Engineer: How does a nanobody grip a surface where greasy side chains lie among polar and charged ones, spread over helices, strands and loops? The target is the ribosomal processing cysteine protease Prp, from the Terrabacteria group.

Target: MIKVRVTKENDLVLGVKLLGHAMYANRGKDIVCSAASSIVTTTINGILSLNEEGLSYEVTKDGLTISNISSDLTIQKLINNMISLLKELEESYPANVEVK

Starting nanobody: DVQLQESGGGLVQAGGSLRLSCAASGSLLRFYPTGWWRQAPGKEREFVARIILIMDIDLADSVKGRFTISIDSAENTLALQMNRLKPEDTAVYYCFAVRGPDYWGQGTQVTVSS

Analyst: It has to cover nonpolar patches without stranding polar groups. Every structure and binding outcome here is a model's prediction, not a measurement. Numbering is sequential along each chain, not an antibody scheme. Each variant edits the parent, the best binder so far.

Engineer: In CDR2, Ile51 rests on target Val59 and Asp56 grazes target Ser37. Is binding enhanced by p.Ile51Met+p.Asp56Gly?

Analyst: No, it is predicted to be diminished. The model cannot place this variant reliably, so no contacts explain the loss.

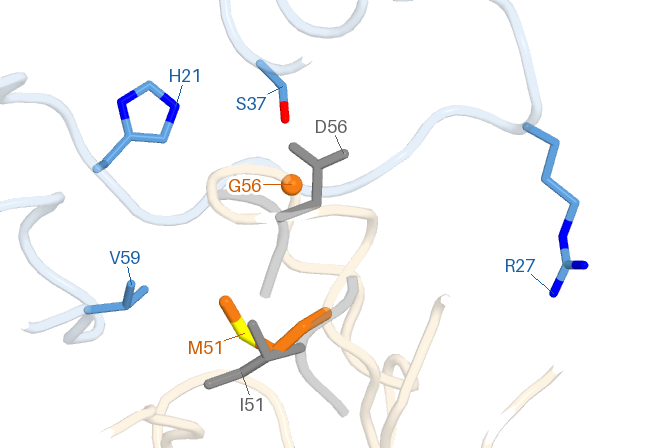
The p.Ile51Met+p.Asp56Gly sites near target Ser37 and Val59, with old side chains gray, new ones orange and target residues blue. In every panel, a dashed line is a polar contact in that particular model; the text counts only contacts that most of the models share.

Engineer: Report the expected outcome of p.Leu53Asn+p.Met55Ile. Leu53 lies against target Thr41, with a backbone hydrogen bond; Met55 contacts target Leu18, His21, Ser37, Val40 and Leu64.

Analyst: Likely comparable to the parent. Asn53 only brushes Thr41, and Ile55 keeps Ser37 and Leu64. Methionine's longer reach appears dispensable.

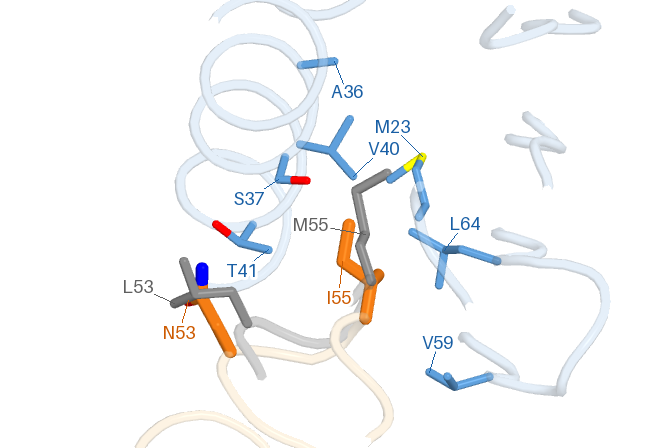
The p.Leu53Asn+p.Met55Ile edits beside target Ser37, Thr41 and Leu64.

Engineer: Is p.Leu28Ile+p.Ile52Glu+p.Leu53Asn deleterious? Leu28 in CDR1 has no stable contact, Ile52 leans on target Arg27, and Leu53 on target Thr41.

Analyst: No, it is predicted to be advantageous and becomes the parent. Asn53 keeps the backbone bond to Thr41, while Ile28 and Glu52 make no lasting contact. An acid may suit Arg27's surroundings, but the contacts don't explain the gain.

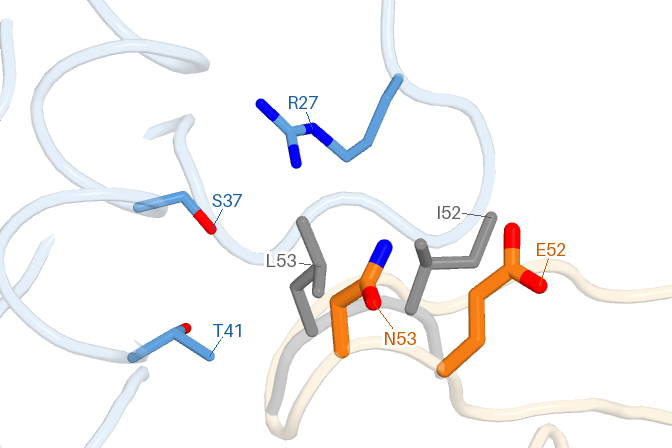
The p.Ile52Glu and p.Leu53Asn edits near target Arg27 and Thr41.

Engineer: Binder Ile57 skims target Val59 and Thr60; Asp58 has no steady partner. Does p.Ile57Tyr+p.Asp58Val enhance binding?

Analyst: No, predicted binding is diminished. The new tyrosine meets target Lys61, and the valine grazes target Arg27. Binder Ile54 trades target Ile44 and Tyr57 for Val40 and Val59, and Asn53 bonds to target Ser37 instead of Thr41. That reseating of CDR2 may be the cost.

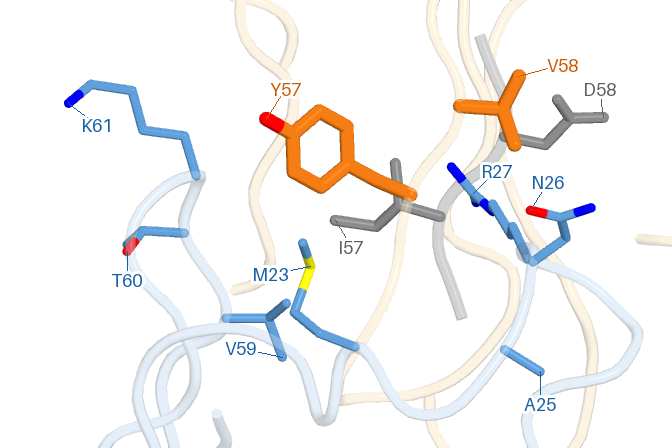
The p.Ile57Tyr+p.Asp58Val edits near target Arg27, Val59, Thr60 and Lys61.

Engineer: What is expected of p.Met55Ile+p.Asp58Glu+p.Pro101Asp? Met55 now sits on target Ser37 and Leu64, while Asp58 and CDR3's Pro101 hold no contact.

Analyst: Likely on a par with the parent. Ile55 adds target Met23, neither acid finds a partner, and Asn53 loses its bond to target Thr41. Small gains and losses may cancel.

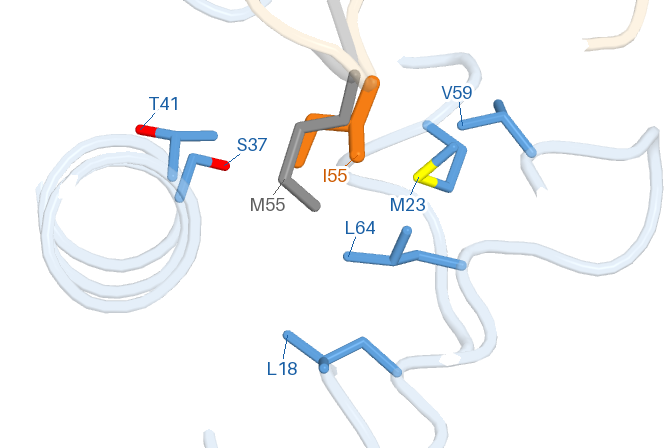
The p.Met55Ile edit among target Met23, Ser37 and Leu64.

Engineer: Phe31 in CDR1 covers target Asn45, and Gly100 in CDR3 has no stable contact. Is p.Phe31Leu+p.Gly100Asp deleterious?

Analyst: No, the prediction is favorable, and both edits carry forward. Leu31 only brushes Asn45, and Asp100 gains no partner. An aromatic ring seems unnecessary against that polar amide, though the improvement itself is unexplained.

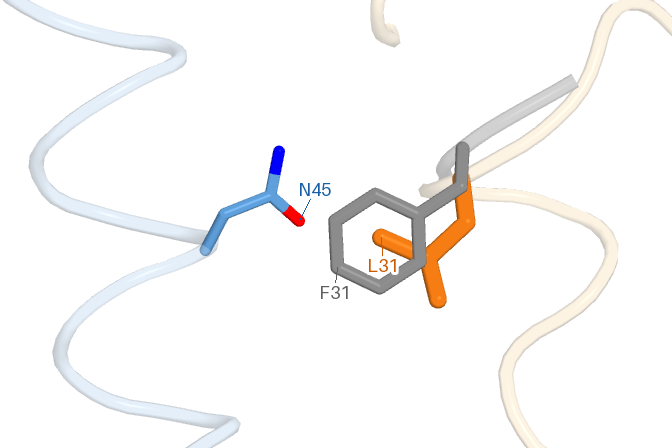
The p.Phe31Leu edit beside target Asn45.

Engineer: Is binding enhanced by p.Leu29Tyr+p.Ile54Leu+p.Asp56Gly? Leu29 grazes target Tyr57, Ile54 nestles against target Thr41, Ile44 and Tyr57, and Asp56 skims target Ser37.

Analyst: No, it is essentially unaltered in the prediction. Tyr29 still grazes Tyr57, and Gly56 brushes target His21. Leu54 keeps Ile44 and Tyr57, exchanging Thr41 for target Val59. An equally large aliphatic side chain plausibly serves this nonpolar patch just as well.

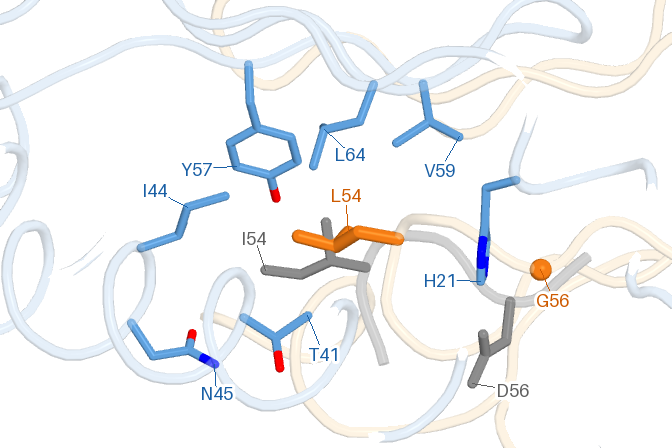
The p.Ile54Leu and p.Asp56Gly edits near target His21, Ile44, Tyr57 and Val59.

Engineer: Give the expected outcome of p.Leu29Ser+p.Asn53Gly+p.Pro101Asp. Leu29 and Asn53 lightly touch target Tyr57 and Thr41, respectively; Pro101 has no partner.

Analyst: Likely comparable, with a shifted pose. Ser29 makes a backbone hydrogen bond to Tyr57, Gly53 skims target Ser37, and Asp101 stays free. Binder Arg30 loses its hydrogen bond to target Asn45, but Leu31 forms one through its backbone, perhaps compensating.

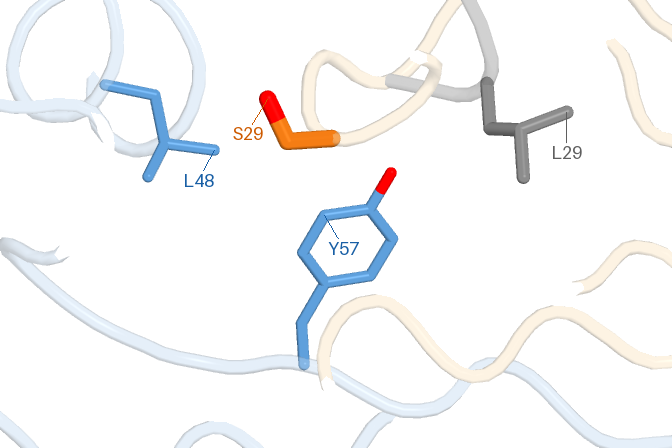
The p.Leu29Ser edit near target Leu48 and Tyr57, with the old binder laid onto the new pose.

Engineer: Arg30 hydrogen-bonds to target Asn45 and lies on target Leu48, while Asn53 grazes target Thr41. Is p.Arg30Gln+p.Asn53Asp deleterious?

Analyst: Yes, severely so in the prediction. Gln30 contacts and bonds to target Tyr57 instead, and Asp53 brushes target Ser37. Binder Ile54 slips off target Ile44 and Tyr57. Losing both footholds on that helix probably matters, though either edit could be responsible.

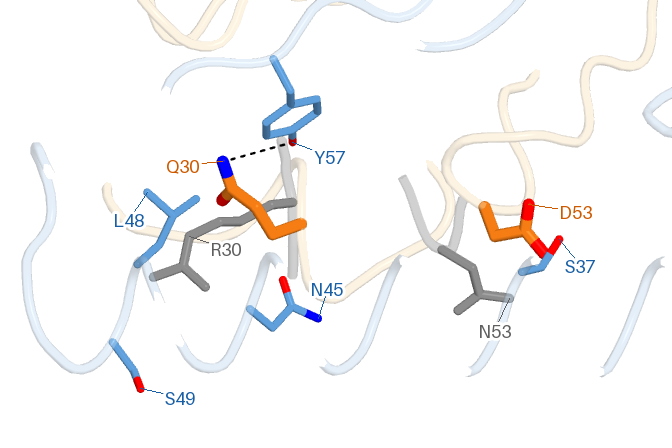
The p.Arg30Gln+p.Asn53Asp edits near target Ser37, Asn45, Leu48 and Tyr57.

Engineer: Does p.Leu31Tyr+p.Ile54Arg enhance binding? Leu31 skims target Asn45, and Ile54 sits on target Thr41, Ile44 and Tyr57.

Analyst: No, modelled binding is diminished. Tyr31 rests on Asn45. Arg54 stretches across target Ile44, Tyr57, Val59 and Leu64 and hydrogen-bonds to Asn45 and Tyr57, while binder Arg30 loses its Asn45 bond. Putting a charge among greasy residues may cost more than the new bonds repay.

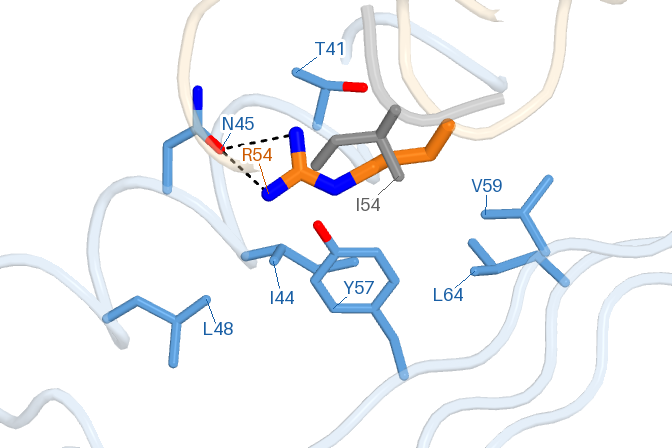
The p.Ile54Arg edit among target Ile44, Asn45, Tyr57, Val59 and Leu64.

Engineer: Report the expectation for p.Arg30Val+p.Met55Gln. Arg30 holds target Asn45 and Leu48; Met55 contacts target Ser37 and Leu64.

Analyst: Likely far weaker than the parent. The pose moves, Val30 lands on target Tyr57, and Gln55 makes only glancing contacts, including target Leu18 and Leu64. Binder Ile54 leaves target Thr41, Ile44 and Tyr57. An amide probably fits poorly among those leucines, but the edits aren't separated.

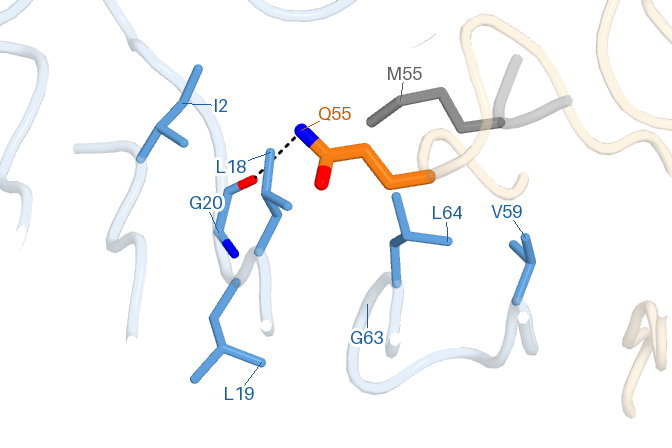
The p.Met55Gln edit near target Leu18, Val59 and Leu64.

Engineer: Leu29 lightly touches target Tyr57, as Ile51 does target Val59. Is p.Leu29Tyr+p.Ile51Val deleterious?

Analyst: No, it is predicted to be neutral. In a shifted pose, Tyr29 bonds to Tyr57 through its backbone and Val51 still grazes Val59. Binder Leu31 again takes over the bond to target Asn45 from Arg30, and it adds target Ile44 and Tyr57. CDR1 seems to have alternative seatings.

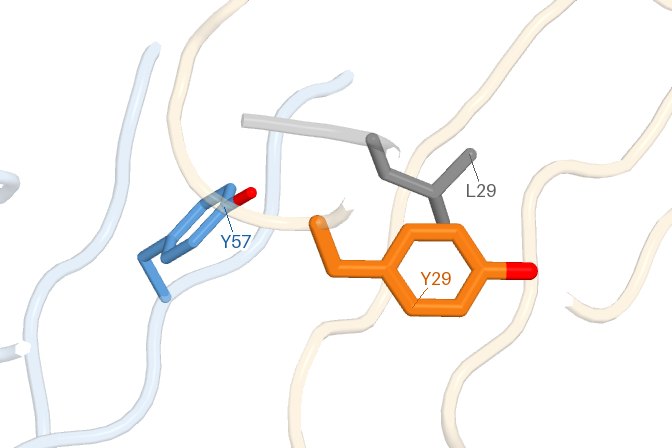
The p.Leu29Tyr edit beside target Tyr57.

Engineer: Is binding enhanced by p.Arg30Glu+p.Ile51Val? Arg30 engages target Asn45 and Leu48, and Ile51 brushes target Val59.

Analyst: No, it is expected to be diminished. Glu30 keeps Leu48 but bonds to target Tyr57 instead of Asn45, and Val51 loses contact. Since valine there was tolerated in the previous variant, the charge reversal is the likelier cause.

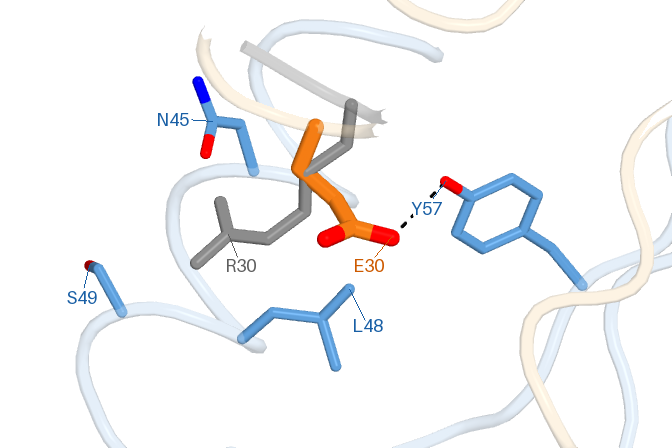
The p.Arg30Glu edit near target Asn45, Leu48 and Tyr57.

Engineer: What is the expected outcome of p.Pro33Ile+p.Ile54Val? Pro33 in CDR1 has no steady contact; Ile54 meets target Thr41, Ile44 and Tyr57.

Analyst: Likely impaired relative to the parent. Ile33 finds no partner, the shorter Val54 loses Ile44, and binder Arg30's bond to target Asn45 disappears. Thinner packing could contribute, as could removing a proline that stiffens the loop.

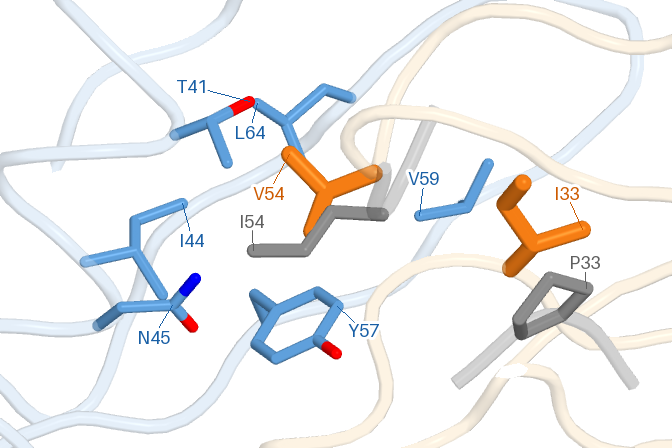
The p.Pro33Ile+p.Ile54Val edits, shown with target Thr41, Ile44, Asn45 and Tyr57.

Engineer: Is p.Arg30Val+p.Ile54Val+p.Asp56Tyr deleterious? Arg30 holds target Asn45 and Leu48, Ile54 covers target Thr41, Ile44 and Tyr57, and Asp56 grazes target Ser37.

Analyst: No, the prediction is neutral, although both valines appeared in weaker variants. The pose shifts, and Val30 takes over Thr41, Ile44 and Tyr57. Val54 sits on target Thr41, Val59 and Leu64, while Tyr56 contacts target Arg27 and Cys33 and hydrogen-bonds to target Ser34. Covering the same patch with a different residue may be what compensates.

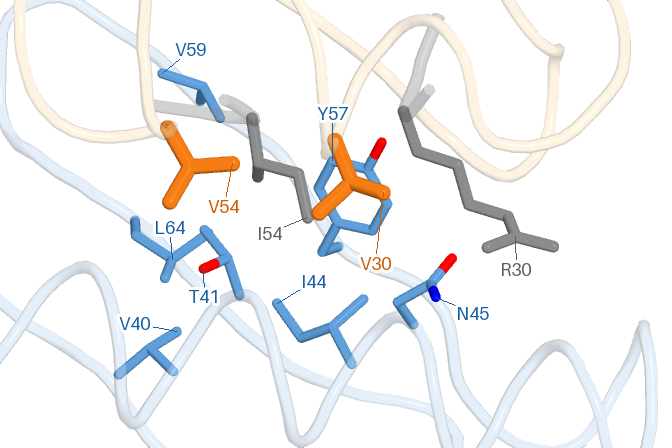
The p.Arg30Val and p.Ile54Val edits among target Thr41, Ile44, Tyr57, Val59 and Leu64.

Engineer: Met55 rests on target Ser37 and Leu64, and Val98 in CDR3 has no stable contact. Does p.Met55Ile+p.Val98Ser enhance binding?

Analyst: Yes, predicted binding is enhanced, and both edits are kept. Ile55 retains those contacts and adds target Met23 and Thr41; Ser98 has none. The branched side chain may fit more snugly, but it appeared in two neutral variants, so it cannot take sole credit.

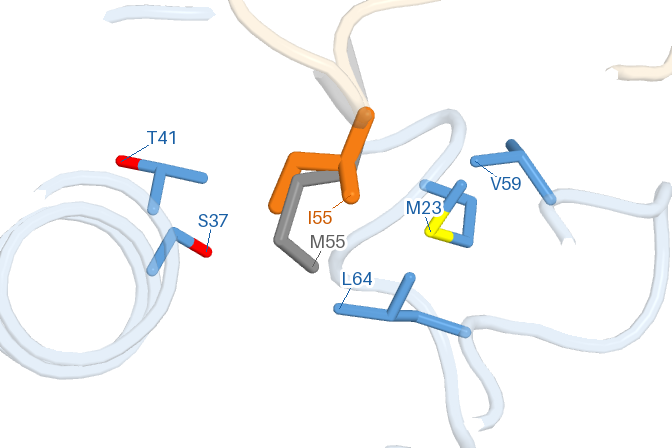
The p.Met55Ile edit among target Met23, Ser37, Thr41 and Leu64.

Engineer: Which design is best overall?

Analyst: That last one, carrying p.Leu28Ile+p.Phe31Leu+p.Ile52Glu+p.Leu53Asn+p.Met55Ile+p.Val98Ser+p.Gly100Asp. It is predicted to bind far better than the start, with moderate confidence in the interface.

Final nanobody: DVQLQESGGGLVQAGGSLRLSCAASGSILRLYPTGWWRQAPGKEREFVARIENIIDIDLADSVKGRFTISIDSAENTLALQMNRLKPEDTAVYYCFASRDPDYWGQGTQVTVSS

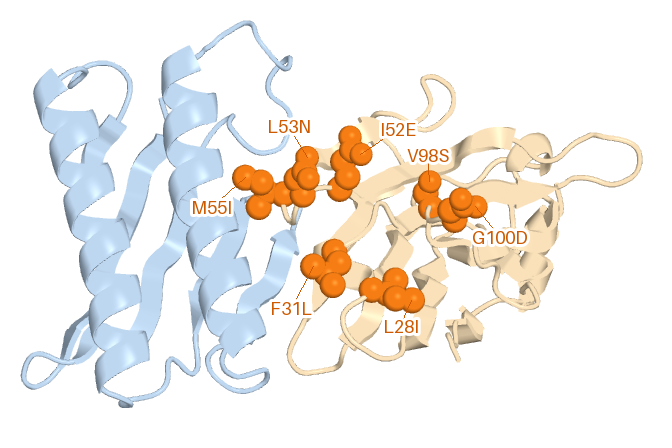
The final complex, with the target pale blue, the binder pale orange and side chains that differ from the start as orange spheres.

Engineer: So what does this target want from a binder?

Analyst: The predictions favor a nonpolar CDR2 core: isoleucine or leucine at 54 against target Ile44 and Tyr57, and isoleucine or methionine at 55 against target Ser37 and Leu64. Around it they favor complementary charges. In the final model, binder Arg30 hydrogen-bonds to target Asn45, lies on target Leu48 and Tyr57, and forms a salt bridge with target Glu52, while the binder's own Glu52 pairs with target Arg27.

The framework contributes too. Binder Ile71 and Ser73 make backbone-to-backbone bonds with target Val59 and Tyr57, although no variant tests them. CDR3 makes no steady contact, and binder position 29 accepts small or large side chains.

The predictions weigh against a charged or polar residue at 54 or 55, and against replacing Arg30 or shortening Ile54 unless another residue covers the patch around target Ile44. Because edits always came in combination, these preferences remain inferences.